# Mutations in a minibinder against a DUF2500 family protein

The target was a DUF2500 family protein from Lachnospiraceae.

Target sequence: MTICYIYVSFIISKIKKKEGKIMKLTMNANYLNRESKPGIKDPNKINYTVLFMQGTDTVTLYTTEQVFNNLEIVPPMTECKVSLDYNSQYRSLRLMDVQPIKK

Starting minibinder: NSPEEEEARRQYLLELGREIIRDFAEMLRSRGYYVSESVVQRGIRRLERELKSGSMIEFIMLMAPILKMIFEIAAAN

Predicted structure:
């Protein structure tokens, strides 16, 4: 099936105009653990996740390789300022930065 | 990607696709074509039936034939 470029061009232009706004969020949380795993659907892609705790609540967040690697030197249970991107298009959170809180 | 994130992306793409179909119909109407609401709804229902994932590639590949169908029906008038 040959797809005419004019329809694809219209679709792409509307996607660009409707691309969701990223809401920047911050929270304080204790860093617990990090993990890297091959993707289930594409094993050539590595998923990076980080586990945080606030009180008795925990959350696992996907992140970038850069943020994942920056956590290597951070001890478990370190309180951190955590920066998140919320993408309203996908209703997804992504961990964008972690800064240990100095005491 | 979790199954919950994938479903959320699929739902977002469905909403985006409905908007694109209506925008396309309005663009055709502004150029003098008759585009009935029933044809718009036909395109929307096709998208809702056929989009199975949150993949942008799948979305684009489904949307292009839907817009083509809408134009061909409009141009046949």
């Amino acid at each position: 099936m040959t797809i005419c470029y004019i329809y694809v061009s219209f679709i792409i232009s509307k996607i660009k105009k409707k691309e969701g706004k990223i809401m920047k969020l911050t929270m304080n949380a204790n860093y617990l653990n990090r993990e890297s795993k091959p993707g289930i659907k594409d094993p050539n892609k590595i998923n990076y996740t980080v586990l945080f705790m606030q009180g008795t609540d925990t959350v696992t967040l996907y992140t970038t390789e850069q943020v994942f690697n920056n956590l290597e030197i951070v001890p478990p249970m370190t309180e951190c300022k955590v920066s998140l991107d919320y993408n309203s298009q996908y209703r997804s959170l992504r961990l964008m930065d972690v800064q240990p809180i100095k005491k | 990607n979790s199954p919950e994130e994938e479903e959320a992306r699929r739902q977002y793409l469905l909403e985006l696709g409905r908007e694109i179909i209506r925008d396309f119909a309005e663009m055709l109407r502004s150029r003098g074509y008759y585009v009935s609401e029933s044809v718009v709804q036909r395109g929307i229902r096709r998208l809702e039936r056929e989009l199975k994932s949150g993949s942008m590639i799948e979305f684009i590949m489904l949307m292009a034939p839907i817009l083509k169908m809408i134009f061909e029906i409009a141009a046949a008038n």

All structures and outcomes described here were computed, and none was measured in an experiment.

(1) Tyr12Trp left the minibinder an equally good binder by prediction. The mutation enlarged an aromatic side chain in the binder's first helix, but neither version could be placed reliably on the target, so no contact could be assigned to either ring. The starting design remained the current lead.

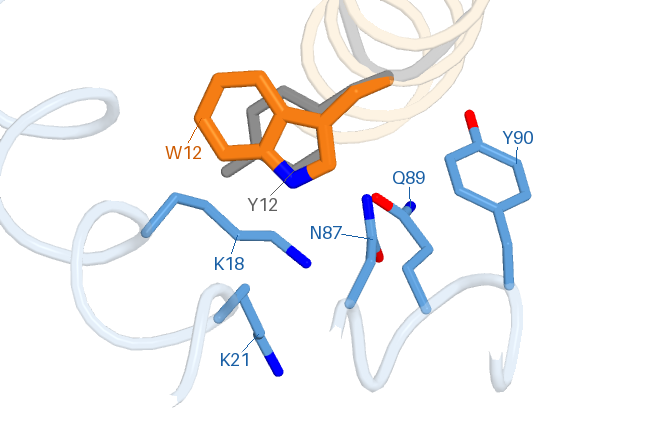
Tyr12Trp near target Lys18, Lys21, Asn87, Gln89 and Tyr90, with the old binder laid onto the new pose, the old side chain in gray, the new one in orange and target residues in blue. These views use one predicted model apiece and draw its polar contacts as dashes; only those that persist from model to model count as bonds in the text.

(2) Here Phe71Leu was examined, and predicted binding was essentially unaffected by it. An aromatic ring in the binder's third helix gave way to a smaller aliphatic group. The binding mode stayed uncertain, and the mutation was not kept.

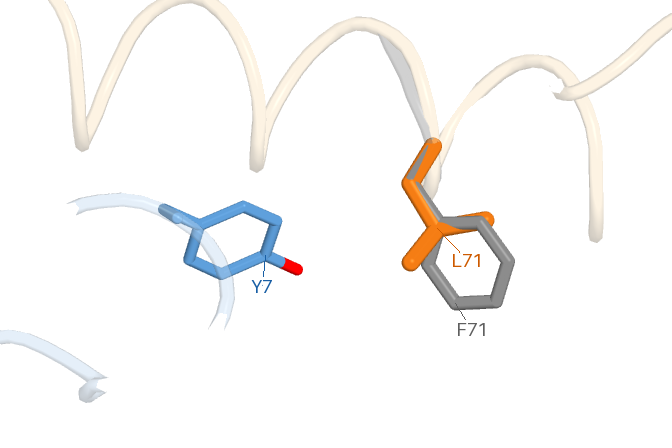
Phe71Leu beside target Tyr7, with the old binder laid onto the new pose.

(3) The Ile60Val variant came out about level with the current lead in predicted affinity. It removed one methylene from a branched side chain in the third helix, again without yielding a dependable model of the complex. Ile60 was retained.

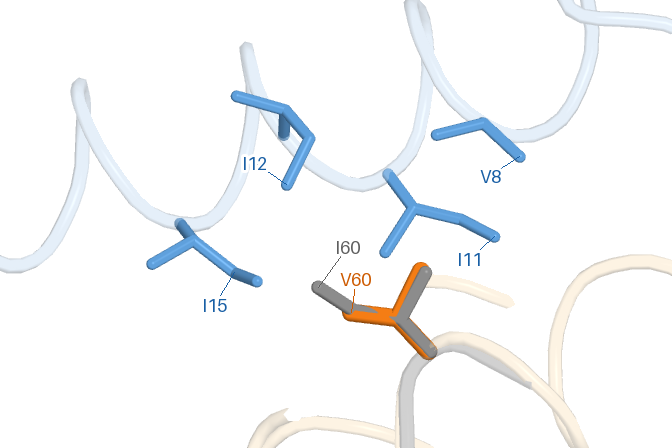
Ile60Val near target Val8, Ile11, Ile12 and Ile15, with the old binder laid onto the new pose.

(4) After Phe24Trp, the computed affinity was about the same. The original first-helix phenylalanine had no reliable placement, whereas the new indole lay against Tyr7 and Phe10 of the target's helix. Aromatic rings are natural partners, but this contact brought no clear advantage and the mutation was dropped.

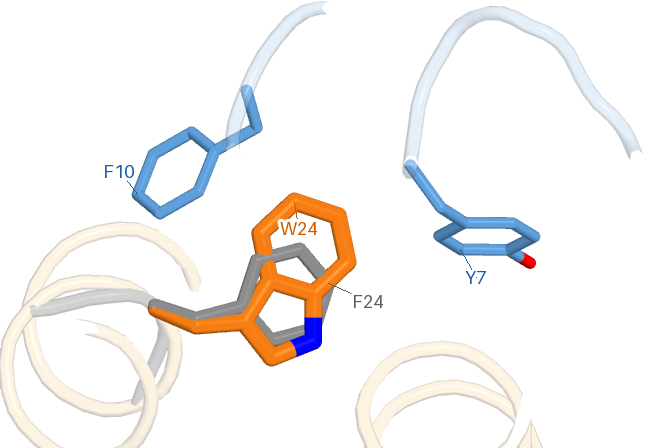
Phe24Trp with target Tyr7 and Phe10, the old binder laid onto the new pose.

(5) Met63Gln left the binder about as strong as before in the prediction. The glutamine, in the third helix, rested on target Ile11, while the methionine's partners were still undefined. A polar amide has little to offer an isoleucine, although no penalty appeared here. The current lead stood.

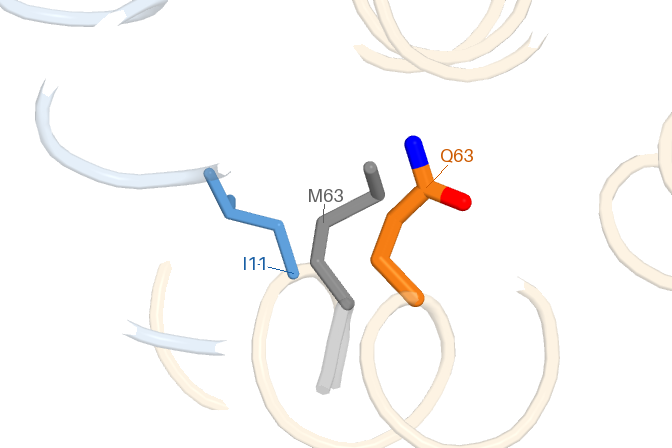
Glutamine and methionine at the site of Met63Gln, beside target Ile11.

(6) When Glu5Ser was examined, modelled binding was largely unaffected. The mutation shortened a side chain and removed a negative charge near the start of the first helix. With no settled position on the target for either design, it revealed little about this site, and Glu5 stayed.

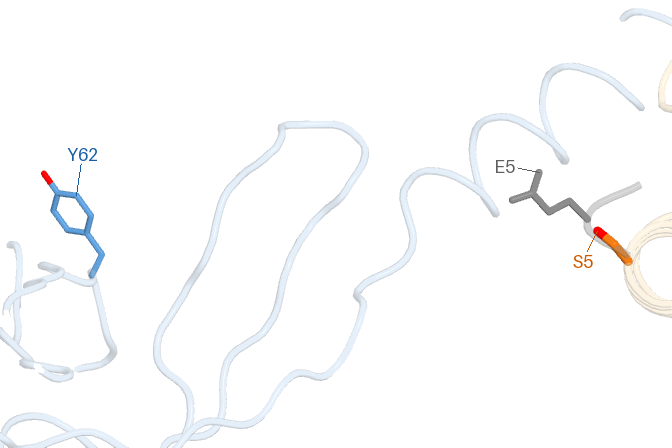
Glu5Ser shown with target Tyr62.

(7) The Glu6Asp variant matched the current lead, more or less, in predicted affinity. It kept the first-helix carboxylate on a shorter tether. The arrangement of the complex remained unresolved, and the starting sequence was kept.

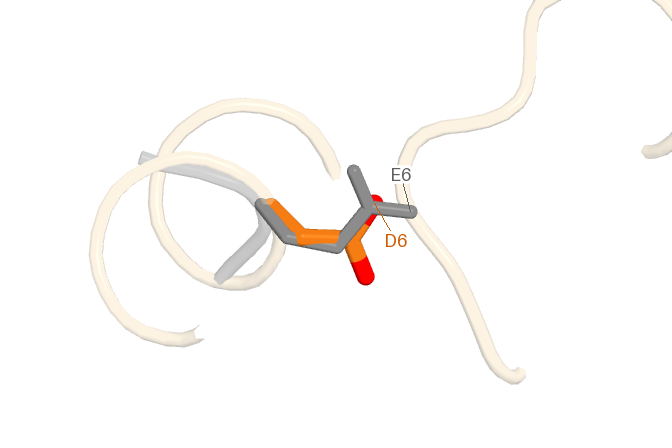
Glu6Asp, with the old binder laid onto the new pose and no target residue close enough to be drawn.

(8) After Glu4Trp, the predicted affinity was higher. The glutamate design had lacked a defined binding mode, but the tryptophan, at the start of the first helix, nestled among target Met27, Ala29, Phe52, Gln54, Val59, Leu61, Val82 and Leu84. These strand residues formed a mostly nonpolar pocket, well suited to a broad indole and poorly suited to a carboxylate. Filling it probably anchored the binder. This design became the current lead.

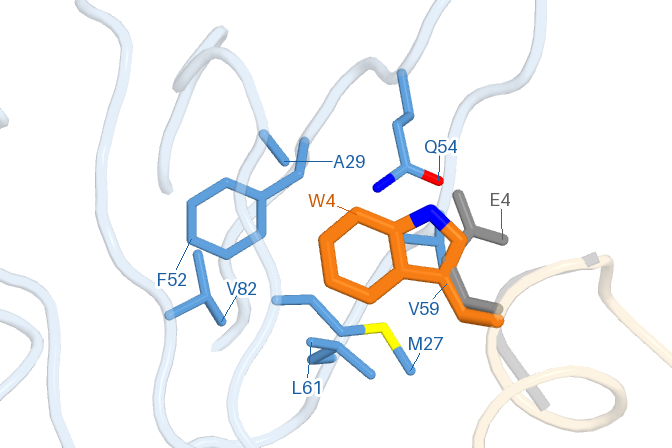
Glu4Trp among target Met27, Ala29, Phe52, Gln54, Val59, Leu61 and Val82, with the old binder laid onto the new pose.

(9) Leu67Phe left the binder roughly equal to the current lead in computed strength. The third-helix leucine had touched target Tyr7 and Ile11, and the phenylalanine reached Phe10 as well. Elsewhere, binder Asp23 gained a salt bridge to target Lys18, but binder Tyr12 lost its hydrogen bond to the backbone of that lysine and binder Ile20 lost contact with target Ile11. The gains and losses may have cancelled, and Leu67 was retained.

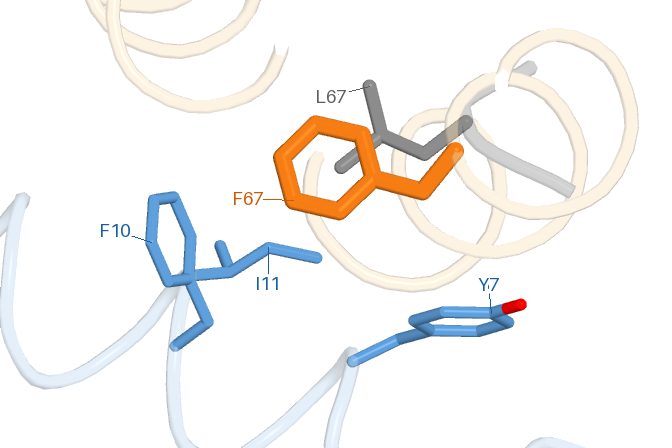
Leu67Phe against target Tyr7, Phe10 and Ile11.

(10) Here Trp4Gly was examined, and predicted binding was diminished by it. Glycine had no side chain to occupy the pocket around target Met27, Phe52 and Leu61, and the binder could no longer be positioned with confidence. Since glutamate had also left the complex undefined, the pocket appeared to need nonpolar bulk, and removing the charge alone was not enough. Trp4 stayed.

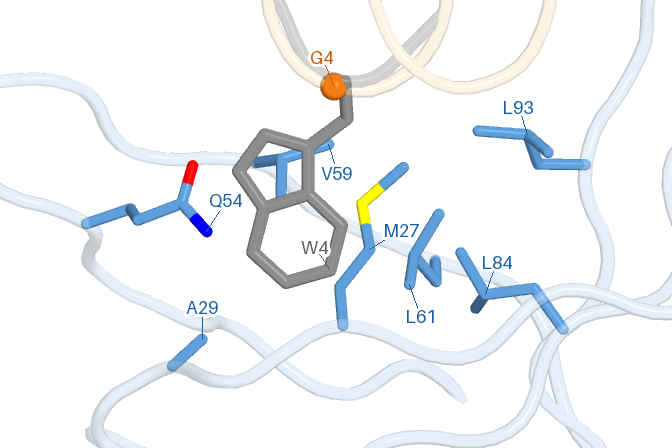
Trp4Gly with target Met27, Ala29, Gln54, Val59, Leu61, Leu84 and Leu93, the variant laid onto the earlier design's pose.

(11) The Leu16Asp variant showed a large loss of predicted affinity. Leu16, in the first helix, had lain against Ile15 and Lys18 of the target's helix, and with aspartate the binding mode became uncertain. Although a carboxylate might in principle pair with the lysine, the site seemed to depend on nonpolar contact with the isoleucine and the lysine's hydrocarbon stem. Aspartate is costly to bury and also a poor helix former. The mutation was rejected.

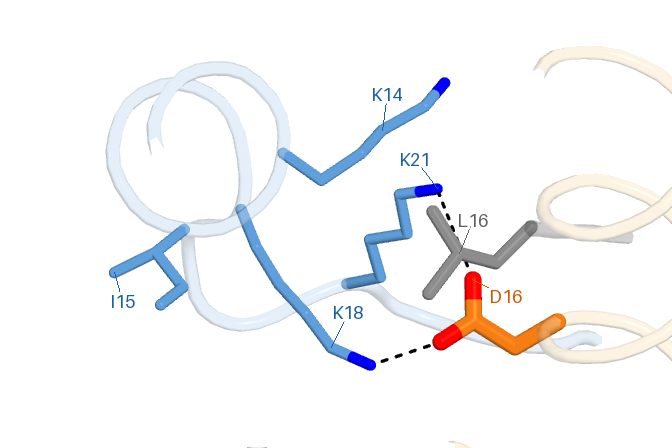
Leu16Asp near target Lys14, Ile15, Lys18 and Lys21.

(12) After Tyr12Trp, this time made alongside Trp4, the predicted affinity was higher. The tyrosine had contacted target Met23, Tyr86 and Ser88 and formed a hydrogen bond to the backbone of Lys18. The tryptophan gave up that bond but lay against all of these residues, Lys18 included. Binder Arg9 also came against target Arg91, while binder Trp4 lost touch with target Val82. The wider ring probably covered the site better. The same mutation had made no difference in design 1, which suggested that it helped only once the binder was anchored. This design became the current lead.

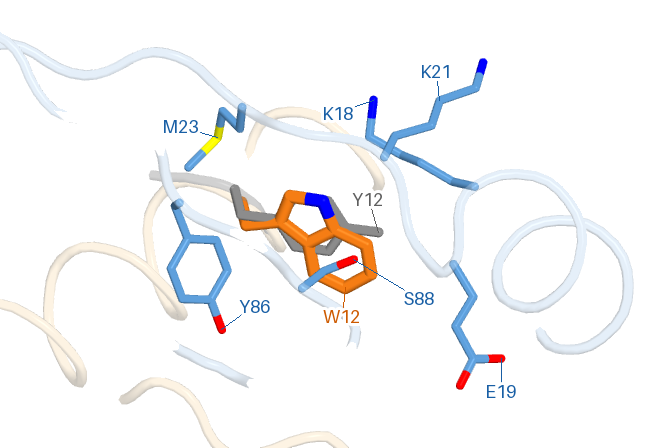
Tyr12Trp among target Lys18, Glu19, Lys21, Met23, Tyr86 and Ser88.

(13) Arg9Gly left the minibinder a stronger binder by prediction. The first-helix arginine had rested on target Tyr86 and Arg91, putting two positive charges close together, whereas glycine only grazed Tyr86. Nearby, binder Ser2 gained contact with target Val59, and binder Glu5 settled against target Ser92 and formed a hydrogen bond to the backbone of Leu93. Relief of repulsion or crowding plausibly let this end of the helix seat better, despite glycine's low helix propensity. The mutation joined Trp4 and Trp12 in the current lead.

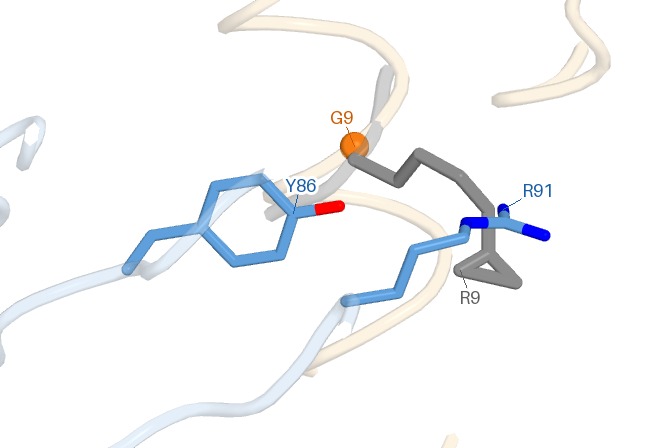
Arg9Gly beside target Tyr86 and Arg91.

(14) When Glu5Met was examined, modelled binding was diminished. Methionine kept the glutamate's contacts with target Ser92 and Leu93 and added Tyr86 and Arg91. However, the hydrogen bond to the Leu93 backbone disappeared, as did the contact between binder Ser2 and target Val59. A well-placed polar bond seemed to be worth more here than extra nonpolar contact. Serine had been neutral in design 6, but that binder had no defined binding mode to disturb. Glu5 was retained.

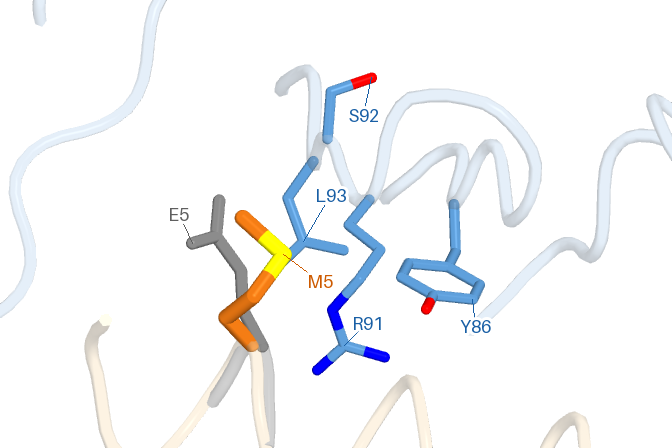
Glu5Met with target Tyr86, Arg91, Ser92 and Leu93.

(15) The Ile57Met variant was about on a par with the current lead in predicted affinity. Neither side chain at this third-helix position made a consistent contact with the target, which probably explained the lack of effect. The mutation was not carried forward.

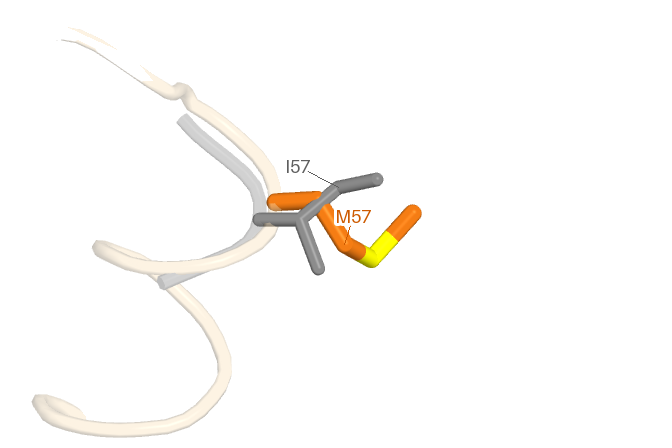
Ile57Met, with no target residue close enough to be drawn.

(16) After Phe71Leu, now made in the anchored binder, the computed affinity was about the same. The phenylalanine had only brushed target Tyr7, whereas the leucine sat against it, and binder Met61 gained contact with target Ile3. These additions gave no clear benefit, so the current lead was unchanged.

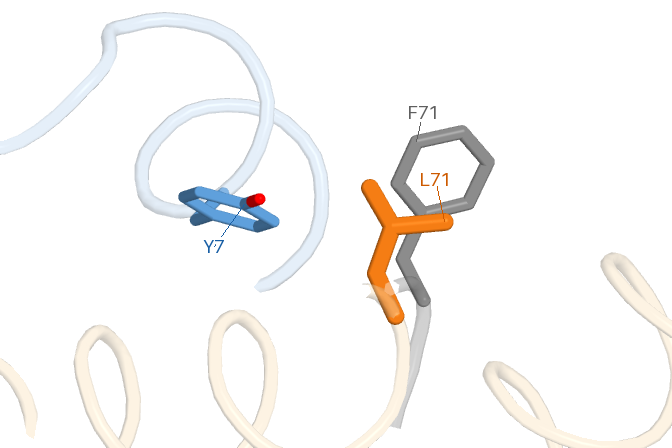
Phe71Leu next to target Tyr7.

The best design overall was that of design 13, Glu4Trp/Arg9Gly/Tyr12Trp. It was predicted to bind far better than the starting minibinder, and its interface was modelled with confidence.

Final minibinder: NSPWEEEAGRQWLLELGREIIRDFAEMLRSRGYYVSESVVQRGIRRLERELKSGSMIEFIMLMAPILKMIFEIAAAN

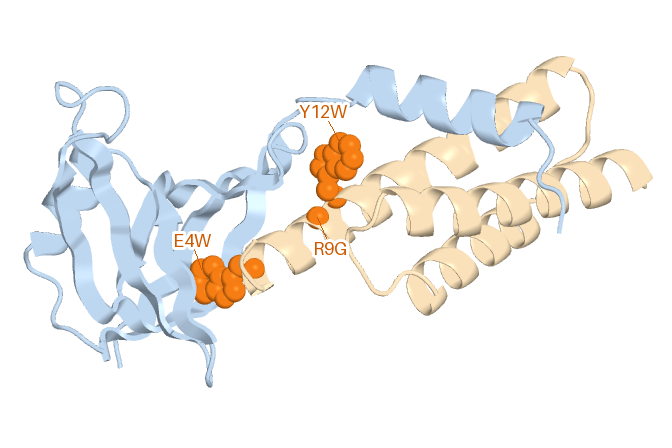
The whole final complex, with the target in pale blue, the binder in pale orange and the side chains that differ from the start as orange spheres.

The predictions favored a binder whose first helix engaged both the strands and the helix of the target. Binder position 4 called for a large nonpolar side chain, with tryptophan filling the pocket around target Met27, Phe52 and Leu61 and, in the final model, forming a hydrogen bond to target Gln54. With that anchor present, position 12 preferred tryptophan to tyrosine against target Lys18, Met23, Tyr86 and Ser88. Position 16 favored a nonpolar leucine against target Ile15, position 5 a glutamate able to bond to the target's Leu93 backbone, and position 9 glycine over arginine beside target Arg91.

The final model also placed binder Ile20, Phe24, Met56, Ile60, Met63 and Leu67 along the nonpolar face of the target's helix, though the mutations tried among them brought no gain. Binder Glu6, Glu19 and Asp23 formed salt bridges with target Arg91, Lys18 and Lys14, respectively, but their individual contributions were not established. The predictions argued against leaving the pocket empty or offering it a carboxylate, putting aspartate at position 16, setting a positive side chain next to target Arg91, and trading the hydrogen bond at position 5 for nonpolar contact.